The target is a stress-response A/B barrel domain-containing protein from Ceratobasidiaceae.

Target sequence: MIIHIVMWKLKSQPADATQTQPPATFTDATATGVIQETQEQINAFKENSKREIAEALSKVPGPLSPMQFGAPLLPERSKGYEYALYSRFKDLKHLQDYAVSEAHVSVVNKVVKPRTEESLAYDIEVPDDA

Starting minibinder sequence: QYRFPDEPKSDDDFYRASREALREAARQRNGGKPLSEADEEEHRRVMIELTYYSMEEFKRLILEIIARYASQ

Predicted starting complex, target first:
């Protein structure tokens, strides 16, 4: 049996995001053209990204059981990885067929990549469930 | 340069067409015979590796690979 583990570093904002700026209501000499993302806005975007990644990947057929997702219990030890999945496959061919499937690749390109800075896949072979 | 029979309309269509084109080119190099399981596994490994690139880089790289297979 294969345990398929993927970990991500999440983007702080959408790849094509342009911050919406409230217009300056002062004199013409005052420009308030830039609003930096607050930590609260960054956290909200990342929480939404986790939800969207988990929802989209959970709809892809293939794994032996529903995928499980989680954030690190000890973030300071996680080397900046912020979200992970755990899933099971019968063997390497089953995992590879899933990985190249159009349904999986579509989700990766449309949902995962636009929301992630880095991806680490870590696959291990374990004894089959008894 | 490799050119698809029908121009893909979307990134999903491009992926499907690229995968089929690579497999067909590999089959033709193998005298038209079905690919062995070892060759199919290698094909899957190549496709998985390419999914780690940006869509722009994926498109460039896969067309080069298909053209190389088709030119042999």
């Amino acid at each position: 049996m294969i345990i398929h583990i993927v970990m991500w570093k999440l983007k702080s904002q959408p790849a094509d995001a342009t911050q919406t700026q409230p217009p300056a209501t002062f004199t013409d000499a005052t420009a308030t053209g830039v609003i930096q993302e607050t930590q609260e806005q960054i956290n909200a975007f990342k929480e939404n990204s986790k939800r969207e990644i988990a929802e989209a990947l959970s709809k892809v057929p293939g794994p032996l059981s529903p995928m499980q997702f989680g954030a690190p219990l000890l973030p300071e030890r996680s080397k900046g990885y912020e979200y992970a999945l755990y899933s099971r496959f019968k063997d390497l061919k089953h995992l590879q067929d899933y990985a190249v499937s159009e349904a999986h690749v579509s989700v990766v390109n449309k949902v995962v990549k636009p929301r992630t800075e880095e991806s680490l896949a870590y696959d291990i072979e374990v004894p089959d469930d008894a | 340069q490799y050119r698809f029979p029908d121009e893909p309309k979307s990134d999903d269509d491009f992926y499907r067409a690229s995968r089929e084109a690579l497999r067909e080119a590999a089959r033709q190099r193998n005298g038209g015979k079905p690919l062995s399981e070892a060759d199919e596994e290698e094909h899957r490994r190549v496709m998985i590796e390419l999914t780690y690139y940006s869509m722009e880089e994926f498109k460039r790289l896969i067309l080069e690979i298909i053209a190389r297979y088709a030119s042999q």

Nothing here is measured in a lab: every structure is computed, and every effect is judged from the predicted interface.

The first variant carries p.Arg19Lys, in helix 1 of the binder, and is predicted to outperform the starting design in binding the target. Arginine hydrogen-bonds to the backbone of target Val100 and rests against that residue. Lysine keeps the positive charge and the hydrogen bond but gives up the packing, so the contacts offer no clear reason for the gain. This variant becomes the reference, the best design so far, on which new mutations are made and against which they are judged.

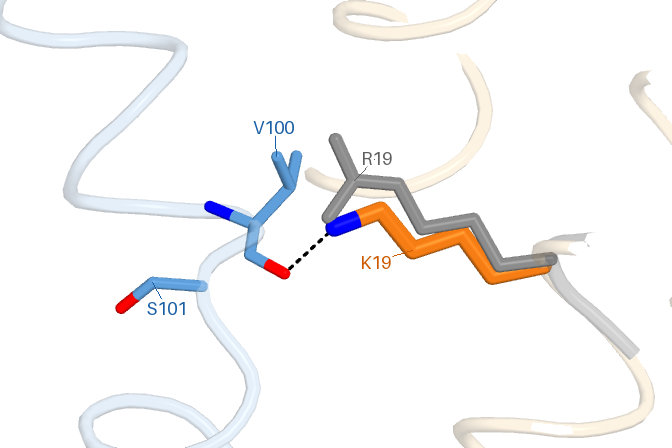
Binder mutation p.Arg19Lys beside target Val100 and Ser101, with the old side chain gray, the new one orange and target residues blue. Dashes in these pictures mark polar contacts in a single prediction; the text counts only contacts that most of the models share.

In the variant with p.Ile48Phe and p.Tyr52Gln, both in helix 2, the binder's predicted hold on the target is stronger. Ile48 lies against target Gln96, Ala99 and Val100, whereas phenylalanine settles on Gln96 and Ala99. Position 52 loses a glancing contact with target Ala121. Binder Asp12, Arg44 and Thr51 gain packing against target Ser106, Lys93 and Val100, respectively, although Thr51 loses its backbone hydrogen bond to target Lys113. The flat ring may seat the helix better, but this variant cannot separate the mutations. Both are carried forward.

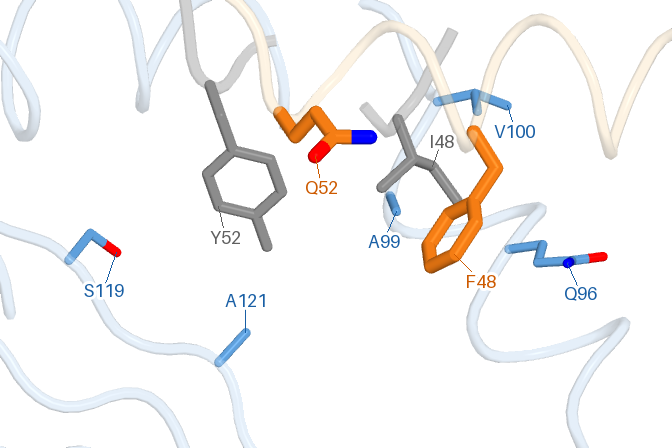
Mutations p.Ile48Phe and p.Tyr52Gln with target Gln96, Ala99, Val100, Ser119 and Ala121.

For p.Lys19Leu with p.Phe48Leu, the computed consequence for complex formation is a large loss. Leucine cannot supply the side-chain hydrogen bond that Lys19 gives to the backbone of target Val100, and it offers less surface than Phe48 to target Gln96 and Ala99. The binder can no longer be placed reliably on the target, so the new contacts are unknown, as is each mutation's share of the loss. The reference stands.

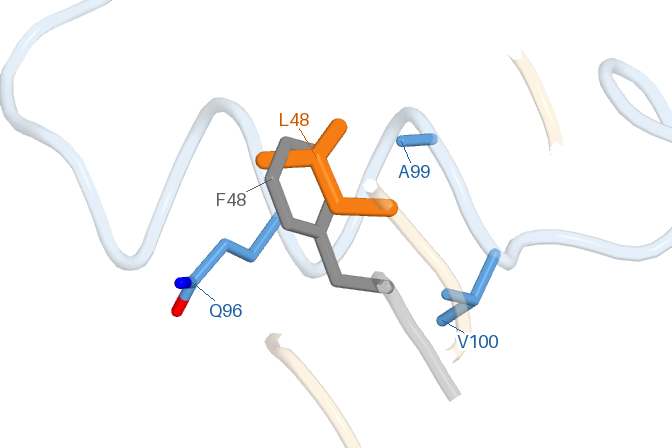
Mutation p.Phe48Leu near target Gln96, Ala99 and Val100.

The predicted affinity conferred by p.Asp12Thr trails that of the reference by a wide margin. From helix 1, Asp12 touches and hydrogen-bonds to target Ser106 and forms a salt bridge with target Lys110. Neutral threonine loses these partners and leans on target Glu102 instead. Binder Tyr15 also stops packing against target Val100 and Glu102, and binder Arg16 against Glu102. This suggests that the aspartate helps position its whole helix, and it is retained.

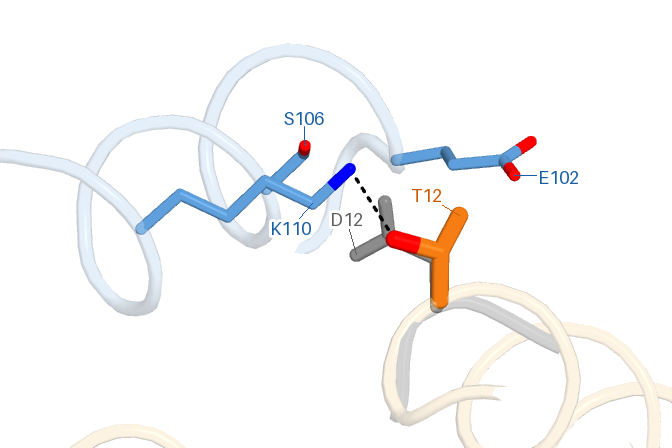
Mutation p.Asp12Thr with target Glu102, Ser106 and Lys110.

As a result of p.Lys19Arg and p.Ile66Leu, predicted affinity decreases. Arginine makes the same hydrogen bond to the backbone of target Val100 as lysine, and position 66, in helix 3, has no lasting contact with the target in either form. The losses appear elsewhere: binder Asp12 no longer packs against target Ser106, nor binder Thr51 against target Val100. A small shift in how the binder sits could be responsible. Neither mutation is kept.

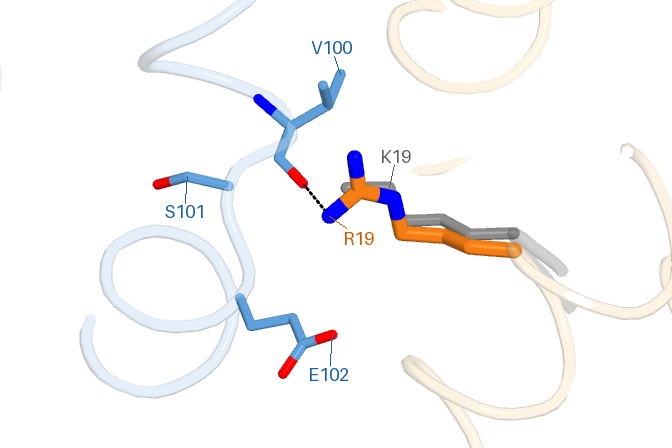
Mutation p.Lys19Arg beside target Val100, Ser101 and Glu102.

Due to p.Asp12Ala and p.Met55Leu, the modelled interaction is severely undermined. No trustworthy arrangement of the complex emerges, leaving only the old contacts to reason from. Alanine lacks the carboxylate with which Asp12 engages target Ser106 and Lys110, while Met55, in helix 3, only grazes target Asn109. Given the threonine result, position 12 is the likelier cause, though it is not isolated here. The reference is unchanged.

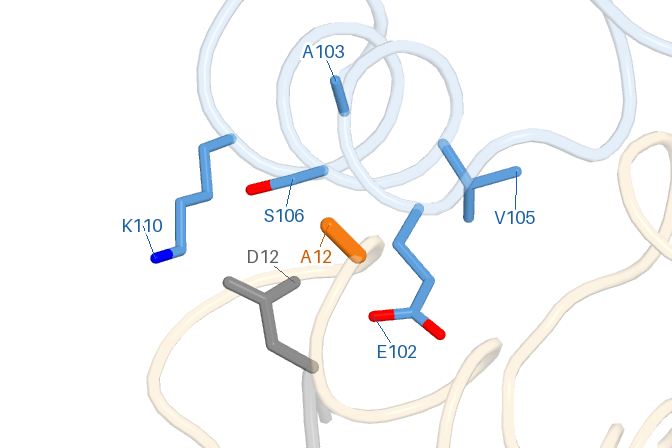
Mutation p.Asp12Ala, laid onto the reference's pose, with target Glu102, Ala103, Val105, Ser106 and Lys110.

Carrying p.Lys19Arg alone, the binder is predicted to roughly match the reference in binding the target. Lysine's hydrogen bond to the backbone of target Val100 gives way to faint contacts with Val100, Ser101 and Glu102, so that bond appears dispensable. The advantage of lysine in the first variant does not recur in this background, and the loss seen alongside p.Ile66Leu is hard to blame on arginine alone. Lys19 stays in the reference.

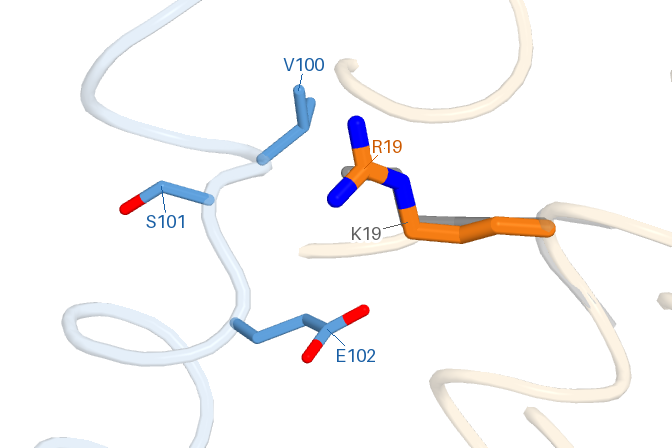
Mutation p.Lys19Arg with target Val100, Ser101 and Glu102.

In the p.Phe48Leu variant, the binder's modelled hold on the target is weaker. The ring covers target Gln96 and Ala99, whereas leucine meets Val100 instead, and binder Thr51 loses its own packing against that valine. Both side chains are hydrophobic, so the difference probably lies in shape: a broad, flat ring may fit this face of the target helix better than a branched chain. Phe48 is retained.

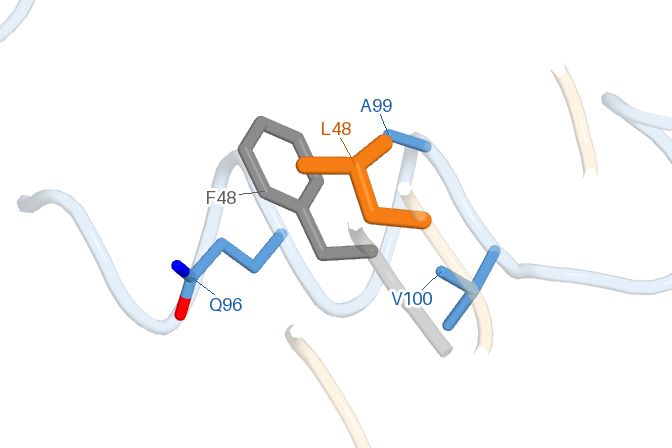
Mutation p.Phe48Leu against target Gln96, Ala99 and Val100.

For p.Phe48Trp, the predicted consequence for complex formation is a loss. Tryptophan keeps the contacts with target Gln96 and Ala99 and extends to Leu92, Leu95 and Val100, yet binder Thr51 again loses its packing against target Val100. The bulkier ring may keep neighboring parts of helix 2 from settling in, a reminder that touching more of the target need not mean fitting it better. The mutation is set aside.

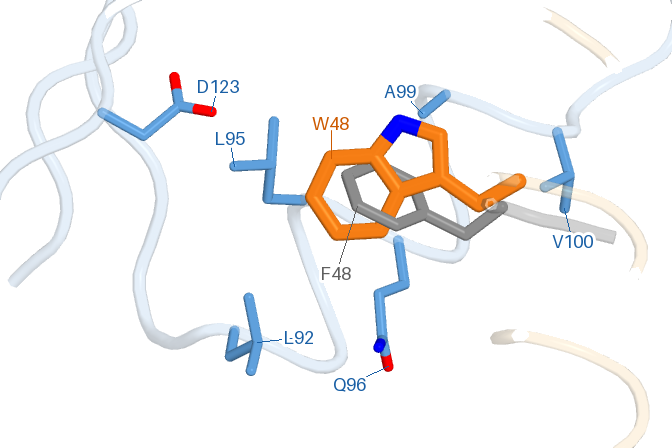
Mutation p.Phe48Trp among target Leu92, Leu95, Gln96, Ala99, Val100 and Asp123.

The computed affinity conferred by p.Arg44Lys falls far below that of the reference. Arg44, in helix 2, lies against target Lys93 and Gln96 and hydrogen-bonds to Gln96, despite the like charge on Lys93. With lysine, the binder's placement is too uncertain to read contacts from. Since the charge is preserved, arginine's longer reach or its flat guanidinium group probably matters. Arg44 stays.

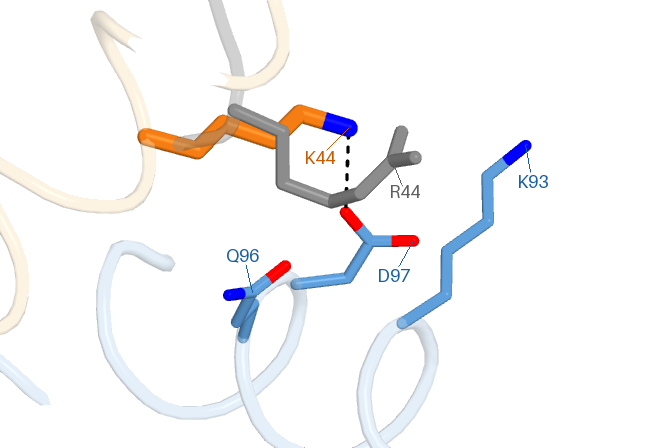
Mutation p.Arg44Lys with target Lys93, Gln96 and Asp97.

As a result of p.Lys19Leu and p.Ala26Ile, both in helix 1, predicted affinity increases. Position 19 trades its hydrogen bond to the backbone of target Val100 for packing against target Glu102, while position 26 has no persistent target contact before or after. Binder Phe48 now also reaches target Val100, although Asp12 loses its packing against target Ser106 and Arg44 its hydrogen bond to target Gln96. Leucine may improve the fit directly, or isoleucine may act through the binder's fold. Neither can take sole credit, especially as Leu19 fared badly alongside p.Phe48Leu. This variant becomes the reference.

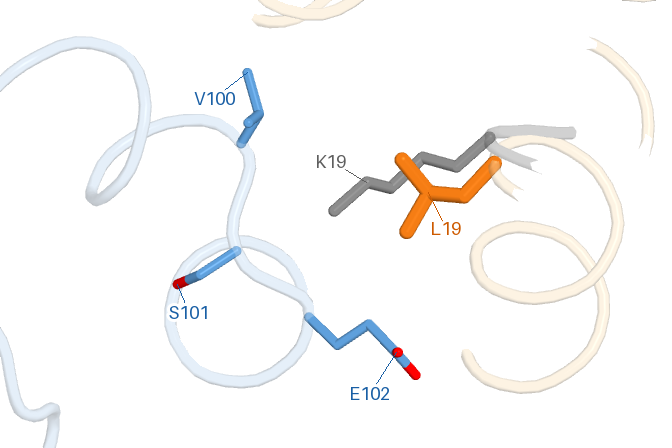
Mutation p.Lys19Leu beside target Val100, Ser101 and Glu102.

Due to p.Phe48Ile, which restores the starting residue, the predicted interaction is greatly undermined. Isoleucine touches target Gln96, Ala99 and Val100, just as the ring does. Binder Leu19 loses its packing against target Glu102, but Arg44 regains its hydrogen bond to target Gln96, and Thr51 gains packing against target Val105 and a backbone hydrogen bond to target Lys113. These contacts do not explain so large a drop. The single mutation does show that phenylalanine is favored in this background, and it is kept.

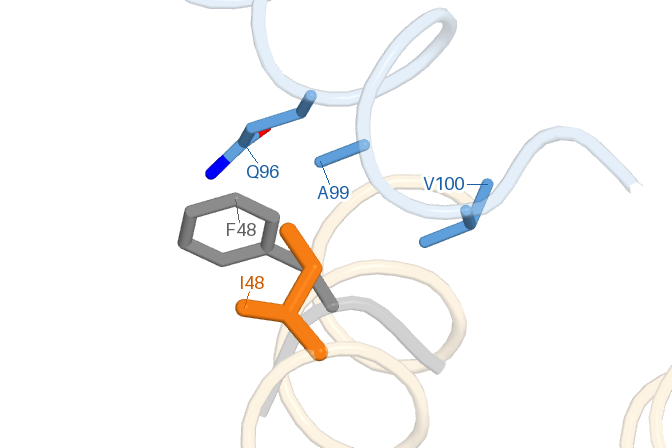
Mutation p.Phe48Ile with target Gln96, Ala99 and Val100.

With p.Asp12Asn, the binder is predicted to underperform the reference by a large margin. Asparagine is nearly the same size and shape as aspartate but carries no charge. It preserves the hydrogen bond to target Ser106 and even packs against it, while the salt bridge to target Lys110 disappears. Such a close substitution points to the negative charge as the essential feature of Asp12, which remains in place.

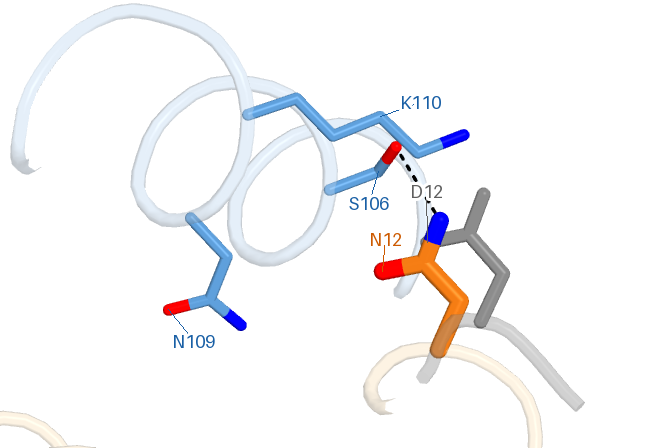
Mutation p.Asp12Asn near target Ser106, Asn109 and Lys110.

In the variant with p.Tyr15Ile and p.Phe48Asn, the binder's expected hold on the target is much weaker. Tyr15, in helix 1, lies against target Val100, Glu102 and Val105 and hydrogen-bonds to the Val100 backbone, while Phe48 covers target Gln96, Ala99 and Val100. The replacements are smaller, and asparagine is polar, so the aromatic cover around Val100 is presumably stripped away. There is no dependable model of this complex, and the blame cannot be divided. Neither mutation is kept.

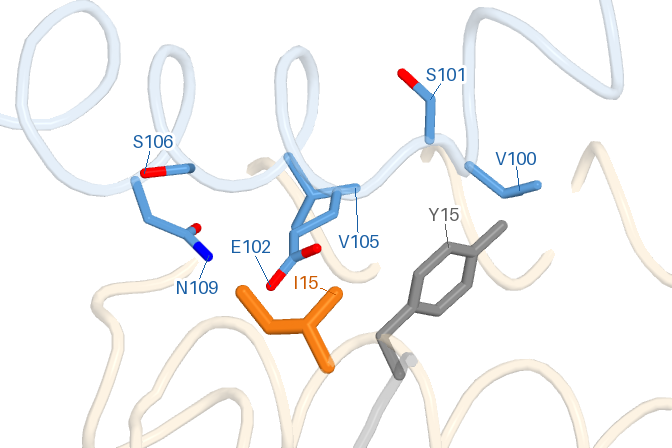
Mutation p.Tyr15Ile with target Val100, Ser101, Glu102, Val105, Ser106 and Asn109.

For p.Asp12Tyr with p.Thr51Trp, the computed consequence for complex formation is a large loss. Tyrosine removes the carboxylate that pairs with target Lys110 and hydrogen-bonds to Ser106. Tryptophan adds bulk where Thr51, in helix 2, just brushes target Ala99, Val100 and Lys113. The prediction settles on no convincing complex, so any crowding is conjecture, and the missing charge might suffice to explain the result. The reference stands.

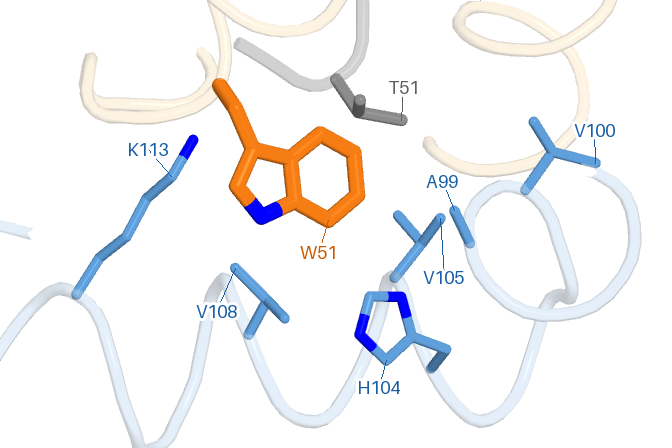
Mutation p.Thr51Trp among target Ala99, Val100, His104, Val105, Val108 and Lys113.

The predicted affinity conferred by p.Tyr53Glu and p.Met55Tyr lags far behind that of the reference. Tyr53, in a binder loop, uses its backbone to hydrogen-bond to target Lys113. Glutamate might seem a natural partner for that lysine, yet it makes only marginal contact and the bond is lost. Tyr55 packs against target Asn109, which methionine only skims. The loop may have shifted, though either mutation could be the cause. Both are set aside.

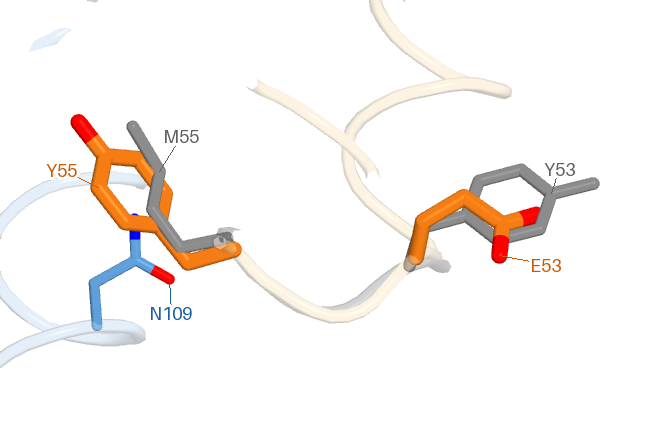
Mutations p.Met55Tyr and p.Tyr53Glu with target Asn109.

As a result of p.Arg44Val, modelled affinity decreases sharply. In this reference, Arg44 stretches along target Lys93, Gln96 and Asp97 and forms a salt bridge with Asp97. Valine touches only Gln96. Removing a positive charge near Lys93 apparently does not make up for the lost reach and charge pairing. Taken with the lysine variant, this suggests a need for arginine's particular length and head group, and Arg44 is retained.

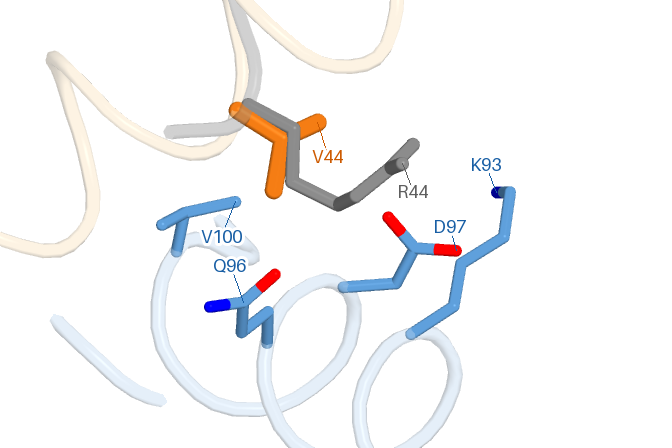
Mutation p.Arg44Val with target Lys93, Gln96, Asp97 and Val100.

With p.Arg16Lys, the predicted interaction is essentially undisturbed. Arg16, in helix 1, rests against target Glu102 and forms a salt bridge with it, whereas lysine keeps just the packing. That salt bridge therefore seems to contribute little, at least while a long, positive side chain remains nearby. The reference keeps Arg16.

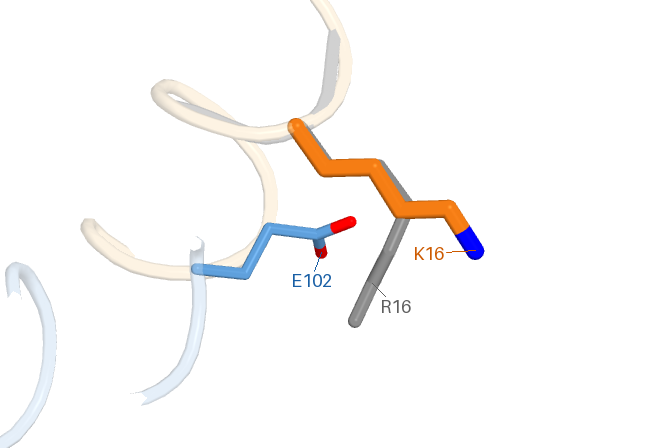
Mutation p.Arg16Lys beside target Glu102.

The best design overall is the variant that introduces p.Lys19Leu with p.Ala26Ile. Relative to the start it carries p.Arg19Leu, p.Ala26Ile, p.Ile48Phe and p.Tyr52Gln. Its predicted binding is far better, and its interface is modelled with confidence.

Final sequence: QYRFPDEPKSDDDFYRASLEALREAIRQRNGGKPLSEADEEEHRRVMFELTQYSMEEFKRLILEIIARYASQ

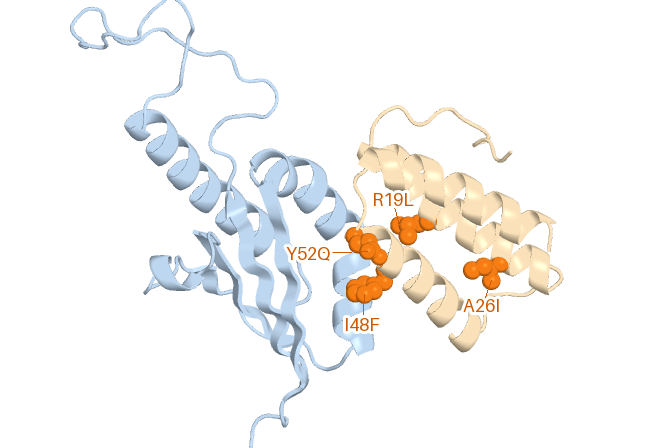
The whole final complex, with the target pale blue, the binder pale orange and the side chains that differ from the start as orange spheres.

The predictions favor a binder that meets the target's largely helical stretch from Lys93 to Lys113 with aromatic rings around Val100 and charged residues on either side. Binder position 12 calls for a negative charge, supplied by aspartate, facing target Ser106 and Lys110. Position 44 calls for arginine along target Lys93, Gln96 and Asp97. At position 48, phenylalanine over target Gln96, Ala99 and Val100 is preferred to leucine, isoleucine or tryptophan. Binder Tyr15, against target Val100, Glu102 and Val105, and Tyr53, whose backbone bonds to target Lys113, look worth preserving, though each is changed only alongside another mutation. Binder Met47 also lies against target Val100 but is untested.

The predictions leave more freedom at binder position 16, where lysine serves about as well as arginine, and at position 19, where the preference depends on the accompanying residues and leucine does best in company with Ile26 and Phe48. They disfavor neutralizing Asp12, shortening Arg44 even with its charge intact, making position 48 smaller or larger, and pairing Glu53 with Tyr55.